Nanobody substitutions against a class I tRNA ligase family protein

Target, a class I tRNA ligase family protein from Selenomonadaceae (possibly a single domain): EINLGQDGNFSRDALIQRINSDLANDLGNLLHRTLNMTIKFQDGVLLAPEGESEVDKSLKVDAKETVDFFKKNMQDMQLSATIKKVWAFISRANKYIDETTPWALAKDPAKKQELANVMYNLAESLRVISVLISPFMPVTAGRIWKQLNLPQAFKDVQIEDIESWGGVPAGLKVGEPEQLFPRIEVEKEEAEKPARRQSRRKLPSRRKQRRKKKCRA

Starting nanobody, numbered sequentially along the chain: QVQLQESGGGVVGPGGSLRLACAFSGRIGRGWILAWFRQTPGEERDFVAAIFWSFNLTSYGDFVEGRFTITRDNAKNTVNLQMNFLKPEDTADYYCAAIRFGPDLKLLFYWGQGTQVTVSS

Here is the predicted structure of the unmutated complex.
């Protein structure tokens, strides 16, 4: 509604709305694929990684760049750009699955360590992602944290905890997969109601009155 | 249900200081941003300062130039704006806002009633 001096970060709501639907599916897919493959191929256990491929290095570089971007741009209230950067990393992690083909690795006993590295890196990516989305989607972040079964209490996690790769304990057994984004239609109805209530003042007549310009209705 | 009430506005001379407080109620926590905006008649609201609940990240509008500090007091459920070295151009109605991301990642704003700050010689 009211923007940060009309710089555009808050006025891109319509574009963010469409991207968010697609990006929510990407995050849910990443989590679901990671947990199910870990359960299926490794009995739910994230084995210790040893060594790294060039694709592993690329993922880790992207993670570091995403964390650095987050830290700088959140302080500048570049919320839309930060969200897009985090989701680009989610997309990268999904592509990493396709590049490393864990299902093929799982069929080759000589590739057991390579599979372990991939599954570990996916879980680690989700750990990083959960922390980065927590200012925006704390319930979702908490659900990811719980399903990874990370031992640190989510409420105690700090941004500094994801500045280094390798925070997932080797040997960790993942939790039960659950639906990440249930019941979106109900929340849409409720958000529509509160903004209006009480007669006027606060949100109601203002942003709406002239929020035309892209300021939403 | 979120409710916000500002206090601490008043009249002060140039170079003076004021401390605004915003008492909030309702479930404000992770996923929320607490912020101050200001408005002069006939203009749109300008961003002054924000603090993210997560990580206590803070942000300030360019015109602040290091003169204001936003803080959060969880024990009192307040967000405070310490304003130092006030200038006549800081004269405005100051509004507290609680902001969260909705399920579609749109920002949802909840506004207080405002408190007047007047800086006059």
């Amino acid at each position: 509604e009211i923007n940060l001096g009309q710089d555009g970060n808050f006025s891109r709501d319509a574009l963010i709305q469409r991207i968010n639907s697609d990006l929510a599916n990407d995050l849910g897919n990443l989590l679901h694929r990671t947990l199910n493959m870990t359960i299926k191929f490794q009995d739910g256990v994230l084995l210790a990684p040893e060594g790294e491929s060039e694709v592993d290095k690329s993922l880790k570089v992207d993670a570091k760049e995403t964390v650095d971007f987050f830290k700088k741009n959140m302080q500048d209230m570049q919320l839309s750009a930060t969200i897009k950067k985090v989701w680009a990393f989610i997309s990268r992690a999904n592509k990493y699955i396709d590049e490393t083909t864990p299902w093929a690795l799982a069929k080759d006993p000589a590739k057991k360590q390579e599979l372990a590295n991939v599954m570990y890196n996916l879980a680690e990516s989700l750990r990083v992602i959960s922390v980065l989305i927590s200012p925006f989607m704390p319930v979702t972040a908490g659900r990811i944290w719980k399903q990874l079964n990370l031992p640190q209490a989510f409420k105690d996690v700090q941004i500094e905890d994801i500045e280094s790769w390798g925070g997932v304990p080797a040997g960790l057994k993942v939790g039960e997969p659950e639906q990440l984004f249930p019941r979106i239609e109900v929340e849409k109805e409720e958000a529509e109601k509160p903004a209006r209530r009480q007669s006027r003042r606060k949100l109601p007549s203002r942003r709406k009155q002239r929020r035309k310009k892209k300021c939403r209705a | 249900q979120v409710q916000l009430q500002e206090s601490g506005g008043g009249v002060v001379g140039p170079g003076g200081s004021l401390r605004l407080a915003c008492a909030f109620s309702g479930r404000i926590g992770r996923g929320w941003i607490l912020a101050w905006f200001r408005q002069t008649p006939g203009e749109e609201r300008d961003f002054v300062a924000a603090i993210f609940w997560s990580f206590n990240l803070t942000s300030y509008g360019d015109f602040v130039e290091g003169r204001f500090t936003i803080t959060r007091d969880n024990a009192k459920n307040t967000v405070n704006l310490q304003m130092n070295f006030l200038k006549p151009e800081d004269t405005a109605d100051y509004y507290c806002a609680a902001i969260r991301f909705g399920p579609d990642l749109k920002l949802l704003f909840y506004w207080g009633q405002g408190t007047q700050v007047t800086v006059s010689s």

All structures and outcomes below were computed rather than measured, and remain unverified predictions.

Variant 1. Grafting Ile33→Leu, Leu57→Trp and Lys106→Leu onto the starting nanobody greatly loosened its predicted grip. Ile33 in CDR1 had grazed target Leu79, Leu57 in CDR2 had packed against target Met74, and Lys106 in CDR3 had made no steady contact. The variant had no reliable binding pose. Tryptophan may have been too bulky, but the three effects could not be separated. The starting nanobody remained the working design.

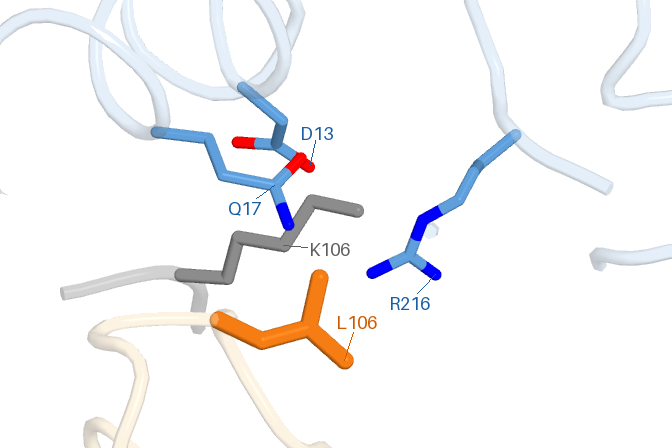
Lys106→Leu overlaid on the earlier pose, with the old side chain gray, the new one orange, and target Asp13, Gln17 and Arg216 blue. The close-ups each come from a single predicted structure, whose polar contacts are dashed; the description keeps to bonds found in a majority of the models.

Variant 2. With Phe55→Thr and Ser59→Phe in CDR2, engagement was predicted to be severely impaired. Phe55 had rested on target Val131, Pro135 and Gln158, while Ser59 had hydrogen-bonded to the backbone of target Gln75 and packed against Gln75 and Met77. The pair removed both an aromatic contact and a hydrogen-bonding hydroxyl, and either loss might explain why no dependable pose emerged.

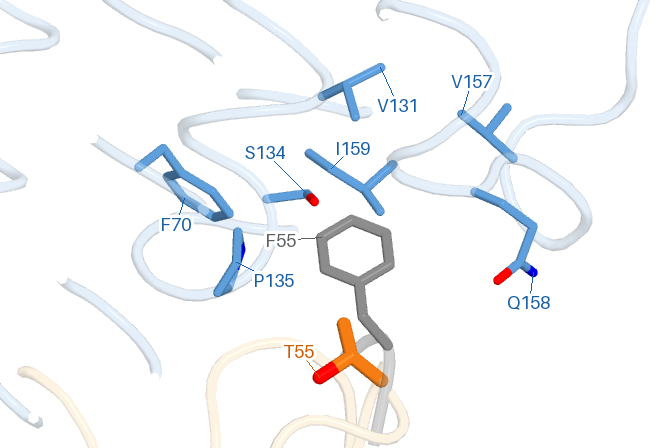
Phe55→Thr overlaid on the earlier pose, near target Val131, Pro135 and Gln158.

Variant 3. The Phe52→Gly variant showed far poorer predicted binding. This CDR2 ring had packed against target Met74, Met77 and Leu79, and without it the binder could not be placed with confidence. Methionine and leucine make good nonpolar partners for an aromatic ring, so glycine probably left an important patch uncovered.

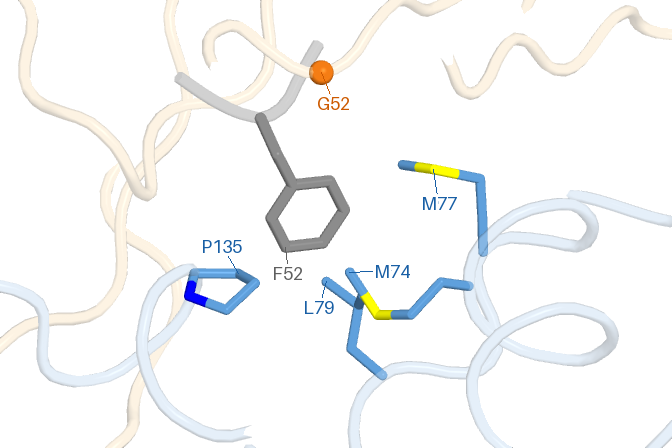
Phe52→Gly with target Met74, Met77 and Leu79.

Variant 4. I rated Gly31→Asp a heavy loser for predicted binding. Gly31 in CDR1 had only brushed target Ser134, Pro135 and Pro138, yet replacing it left the pose unresolved. A side chain may not have fitted so close to the prolines, or the loop may have needed backbone angles that favor glycine.

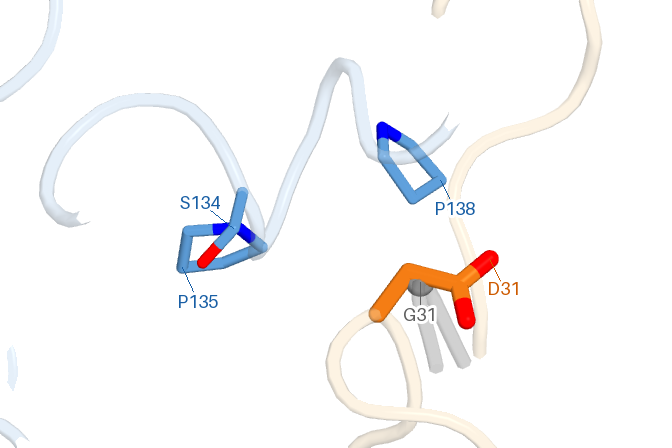
Gly31→Asp beside target Ser134, Pro135 and Pro138.

Variant 5. Adding Ile33→Gln, Ser54→Lys and Leu105→Tyr to the working design sharply weakened its modelled hold. Ile33 had lain at the edge of target Leu79, Ser54 in CDR2 against target Pro135, and Leu105 in CDR3 against target Ile83, Phe136 and Met137. Each substitution brought a longer side chain with a polar or charged end to a nonpolar surface. That may have cost the variant its pose, though no single residue could be blamed.

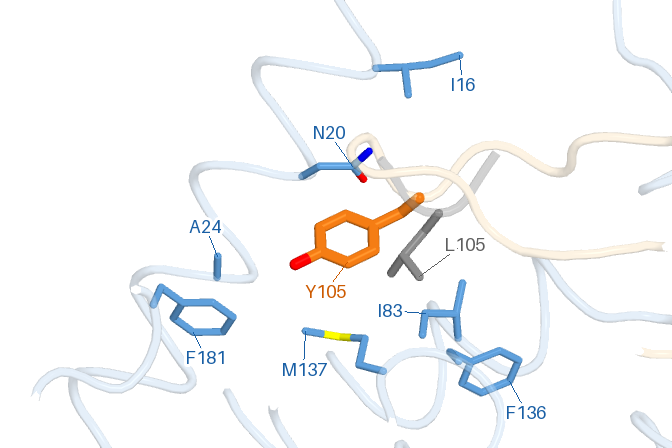
Leu105→Tyr with target Ile83, Phe136 and Met137.

Variant 6. When the binder took on Ser59→Gly, its predicted engagement was roughly preserved. The hydrogen bond to target Gln75 disappeared, and glycine only skimmed Gln75 and Met77. The pose shifted, separating binder Phe55 from target Val131 and binder Leu105 from target Ile83. The hydrogen bond therefore seemed dispensable, but with no gain the working design kept its serine.

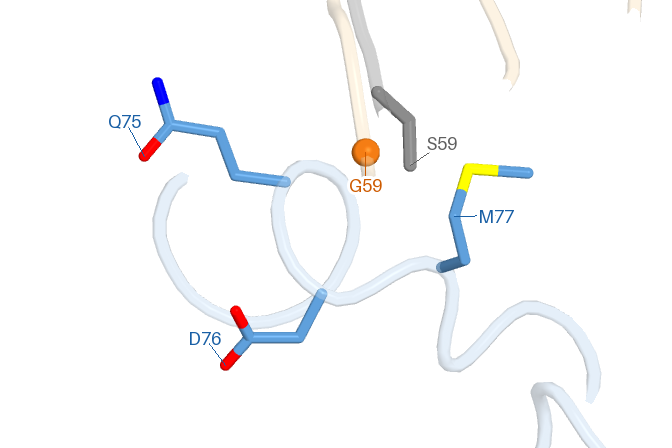
Ser59→Gly near target Gln75, Asp76 and Met77.

Variant 7. The variant carrying Ala50→Leu, Phe52→Val and Tyr110→Glu showed much weaker computed binding. Ala50 in CDR2 had shared target Met77 with Phe52, whereas Tyr110 in CDR3 had no lasting contact. No credible pose remained. Loss of the ring at 52 was a plausible cause, given variant 3, although leucine could also have crowded Met77.

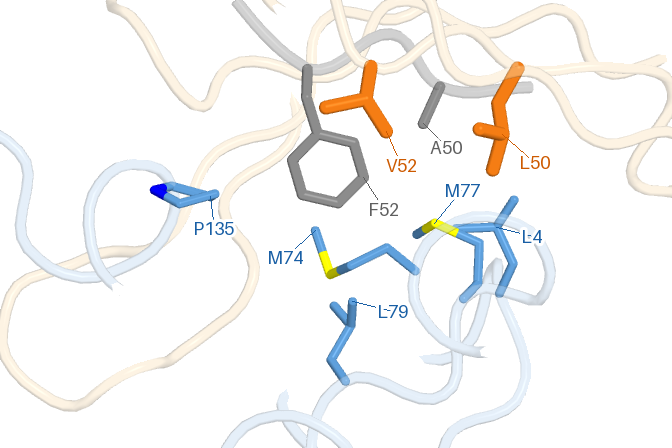
Phe52→Val and Ala50→Leu with target Met74, Met77 and Leu79.

Variant 8. I judged Gly31→Phe, Ser59→Arg and Pro103→Arg a major setback for predicted binding. Large side chains replaced the glycine near target Pro135, the serine against target Gln75 and the CDR3 proline against target Glu187. Arginine can pair with glutamate, but there was no trustworthy pose in which to look for a salt bridge. Losing Gly31 might have been enough, as in variant 4.

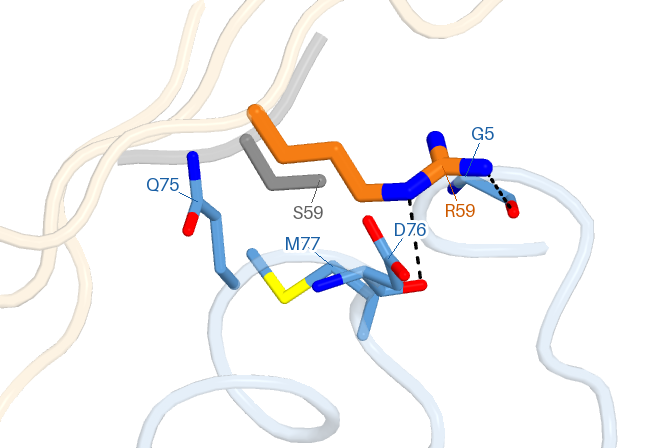
Ser59→Arg near target Gln75, Asp76 and Met77.

Variant 9. Grafting on Thr58→Phe, Ser59→Tyr and Leu107→Ile loosened the predicted grip drastically. Thr58 in CDR2 had been in slight contact with target Gln75, next to Ser59, and Leu107 in CDR3 had packed against target Phe10 and Leu79. The model could not settle on a pose. Two adjacent rings may have overfilled the space by Gln75, though the altered branching at 107 could also have mattered.

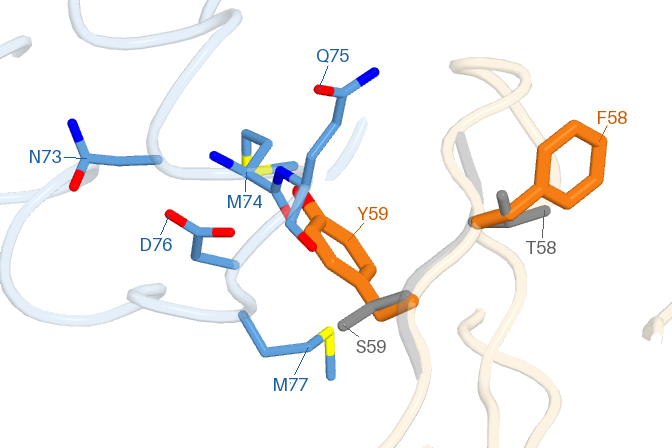
Ser59→Tyr and Thr58→Phe overlaid on the earlier pose, near target Met74, Gln75 and Met77.

Variant 10. With Gly31→Ala alone, engagement was expected to be badly impaired. One added methyl group beside target Ser134, Pro135 and Pro138 sufficed to leave the pose uncertain. Since alanine is uncharged, the result with aspartate probably also reflected a need for glycine's small size or backbone freedom.

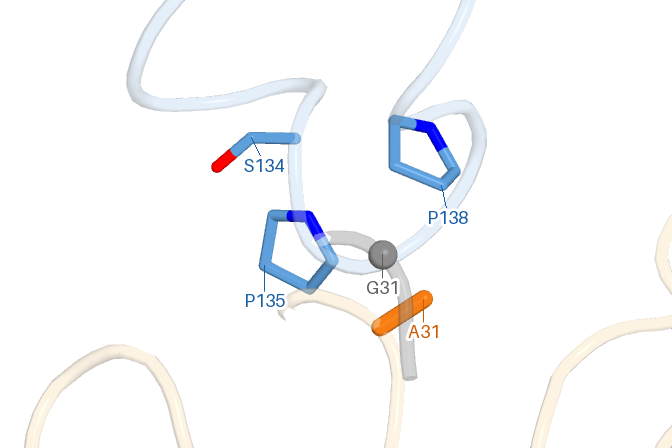
Gly31→Ala beside target Ser134, Pro135 and Pro138.

Variant 11. The Gly31→Val and Ser59→Thr variant showed far poorer binding in the model, with no reliable pose. Threonine retained a hydroxyl that might have reached the backbone of target Gln75, but valine put a branched side chain where even alanine had not been tolerated. The result thus said little about threonine at 59.

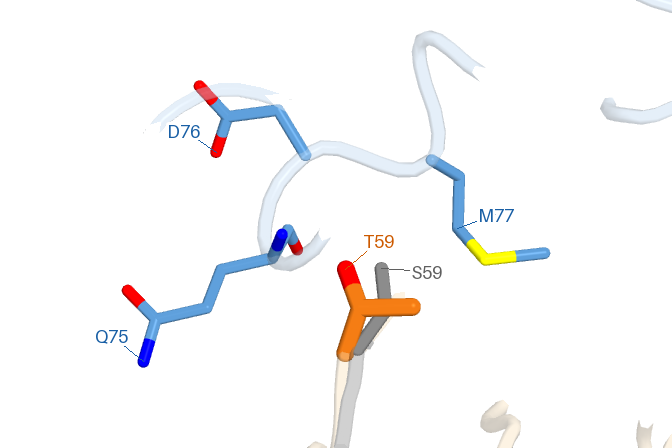
Ser59→Thr overlaid on the earlier pose, near target Gln75, Asp76 and Met77.

Variant 12. I counted Phe55→Ile with Leu57→Pro as a large loss for predicted binding. The original residues had covered target Val131, Pro135, Gln158 and Met74, and their replacements found no convincing placement. Isoleucine is hydrophobic but lacks the ring's reach and flat face, while proline restricts the backbone. Either could have disrupted the fit of CDR2.

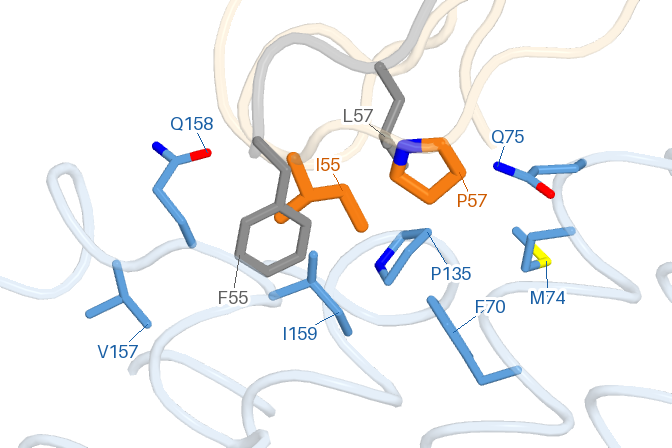
Phe55→Ile and Leu57→Pro with target Met74, Pro135 and Gln158.

Variant 13. Introducing Lys106→Ser into the working design improved its predicted grip. Lysine had held no steady contact, and serine lightly touched target Ile16 and Glu189 in a shifted pose. Such faint contacts hardly explained the gain. Removing a long, positively charged side chain may have let CDR3 settle differently. This variant became the working design.

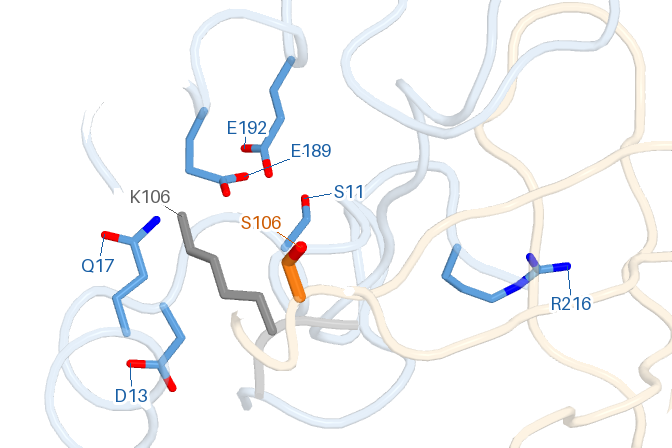
Lys106→Ser near target Asp13, Gln17 and Glu189.

Variant 14. When the binder took on Gly102→Thr and Ser106→Glu in CDR3, its computed engagement stayed about the same. Position 102 made no steady contact before or after. The pose moved, and Glu106 packed against target Leu203 in place of serine's light contacts with Ile16 and Glu189. The pair appeared tolerated, but was not carried forward.

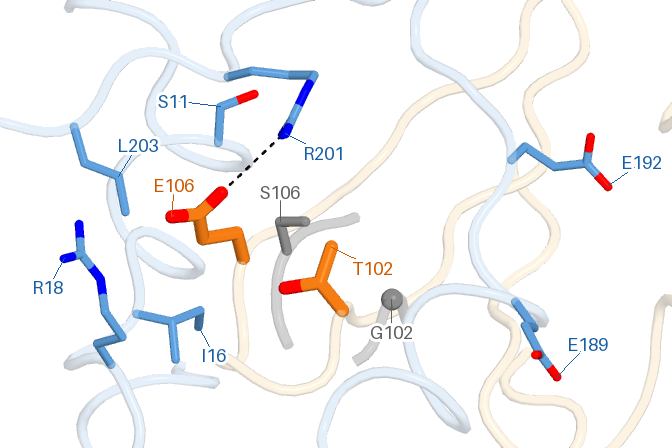
Ser106→Glu and Gly102→Thr with target Ile16, Glu189 and Leu203.

Variant 15. The Leu57→Ile and Gly102→Thr variant showed better predicted binding. Where leucine had packed only against target Met74, isoleucine also reached Phe70 and Gln75. The pose shifted, and binder Leu105 picked up packing against target Phe136. Thr102 again made no steady contact. A better fit of the β-branched isoleucine against this helical surface seemed the likelier explanation, but it was not tested alone. Both substitutions entered the working design.

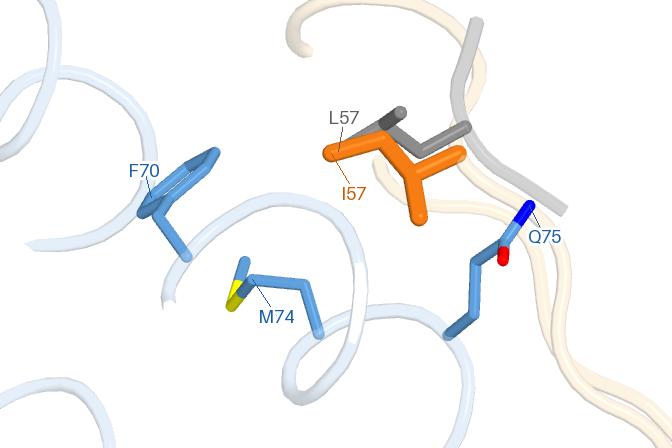
Leu57→Ile with target Phe70, Met74 and Gln75.

Variant 16. I rated Ser54→Pro with Ile57→Gly a heavy loser for modelled binding. Glycine removed the side chain that had covered target Phe70, Met74 and Gln75, and proline constrained the loop where serine had met target Pro135. Lost packing, a distorted CDR2 or both could account for the lack of a dependable pose.

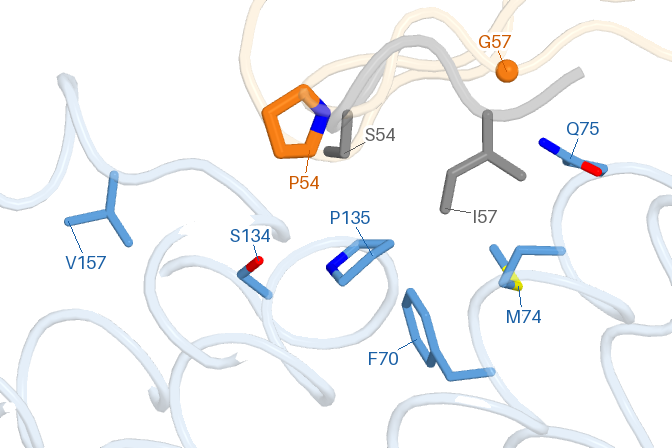
Ile57→Gly and Ser54→Pro with target Phe70, Met74, Gln75 and Pro135.

Variant 17. Grafting Ser54→Asn and Phe55→Val onto the working design greatly weakened its predicted hold and left the pose unresolved. Ser54 had rested on target Pro135, and Phe55 by then spanned target Val131, Pro135, Gln158 and Ile159. Valine probably could not cover that surface. All three replacements of Phe55 had fared poorly, though each came with a second substitution.

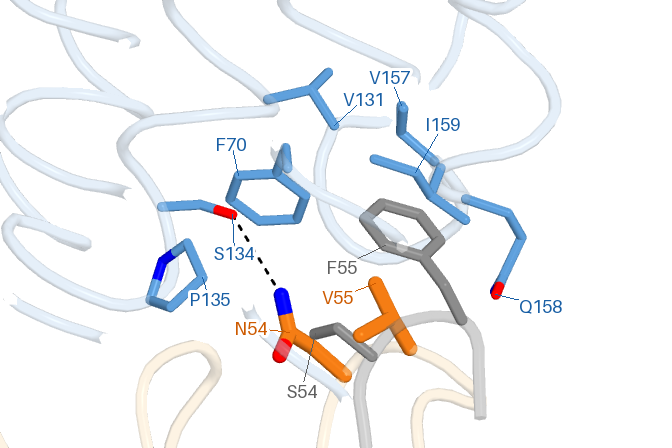
Phe55→Val and Ser54→Asn with target Val131, Pro135, Gln158 and Ile159.

Variant 18. With Ser54→Ala, Ser106→Glu and Tyr110→Ile, engagement was predicted to be enhanced. Alanine kept serine's packing against target Pro135, and its methyl group may have suited that nonpolar ring better. Positions 106 and 110 had no steady contact on either side of this change. The pose shifted, and Arg30 in CDR1 gained packing against target Ser134. The contacts did not reveal which substitution mattered, and all three were kept.

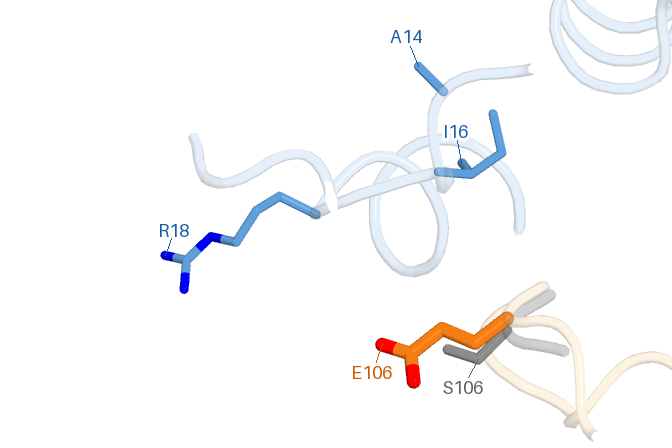
Ser106→Glu near target Ala14, Ile16 and Arg18.

Variant 18 was the best design overall, with a confidently modelled interface and far better predicted binding than the start. It carried Ser54→Ala, Leu57→Ile, Gly102→Thr, Lys106→Glu and Tyr110→Ile.

Final nanobody: QVQLQESGGGVVGPGGSLRLACAFSGRIGRGWILAWFRQTPGEERDFVAAIFWAFNITSYGDFVEGRFTITRDNAKNTVNLQMNFLKPEDTADYYCAAIRFTPDLELLFIWGQGTQVTVSS

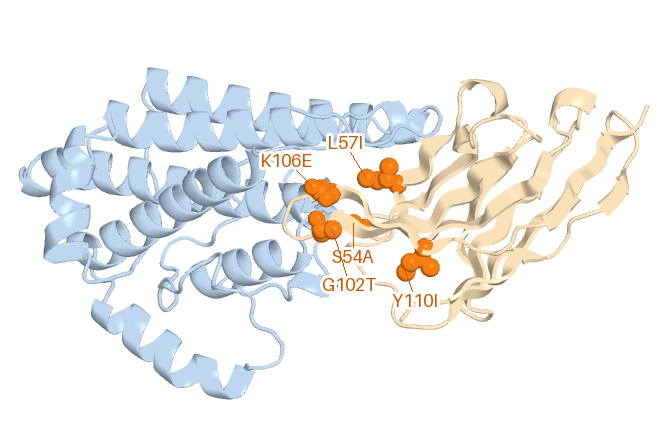
The final complex, with the target pale blue, the binder pale orange and the side chains that differ from the start as orange spheres.

The predictions favored a binder that covered this target's largely helical, nonpolar surface, especially through CDR2. An aromatic ring at binder position 52, against target Met74, Met77 and Leu79, had direct support from a single substitution. Evidence from combined substitutions favored phenylalanine at 55, over target Phe70, Val131, Pro135, Gln158 and Ile159, and isoleucine at 57, against target Phe70, Met74 and Gln75. Small residues suited positions 54 and 59, with alanine facing target Pro135 and serine or glycine beside target Gln75.

The final model also placed binder Phe101 against target Leu79 and Phe136, and binder Leu105 against target Ile83, Phe136 and Met137. Target Phe10 was surrounded by binder Ile33, Phe37, Phe47, Ile99, Leu107 and Phe109, while binder Arg30 hydrogen-bonded to the backbone of target Phe154, Lys155 and Val157. These contacts argued for hydrophobic side chains at those packing positions and arginine at 30, although none was tested alone. At 106, the predictions preferred serine to lysine and also accommodated glutamate.

Above all, the predictions favored keeping Gly31, despite its sparse contacts, and the ring of Phe52. With less certainty, they argued against shrinking residue 55, adding bulk at 54 or 59, and putting proline at 54 or 57.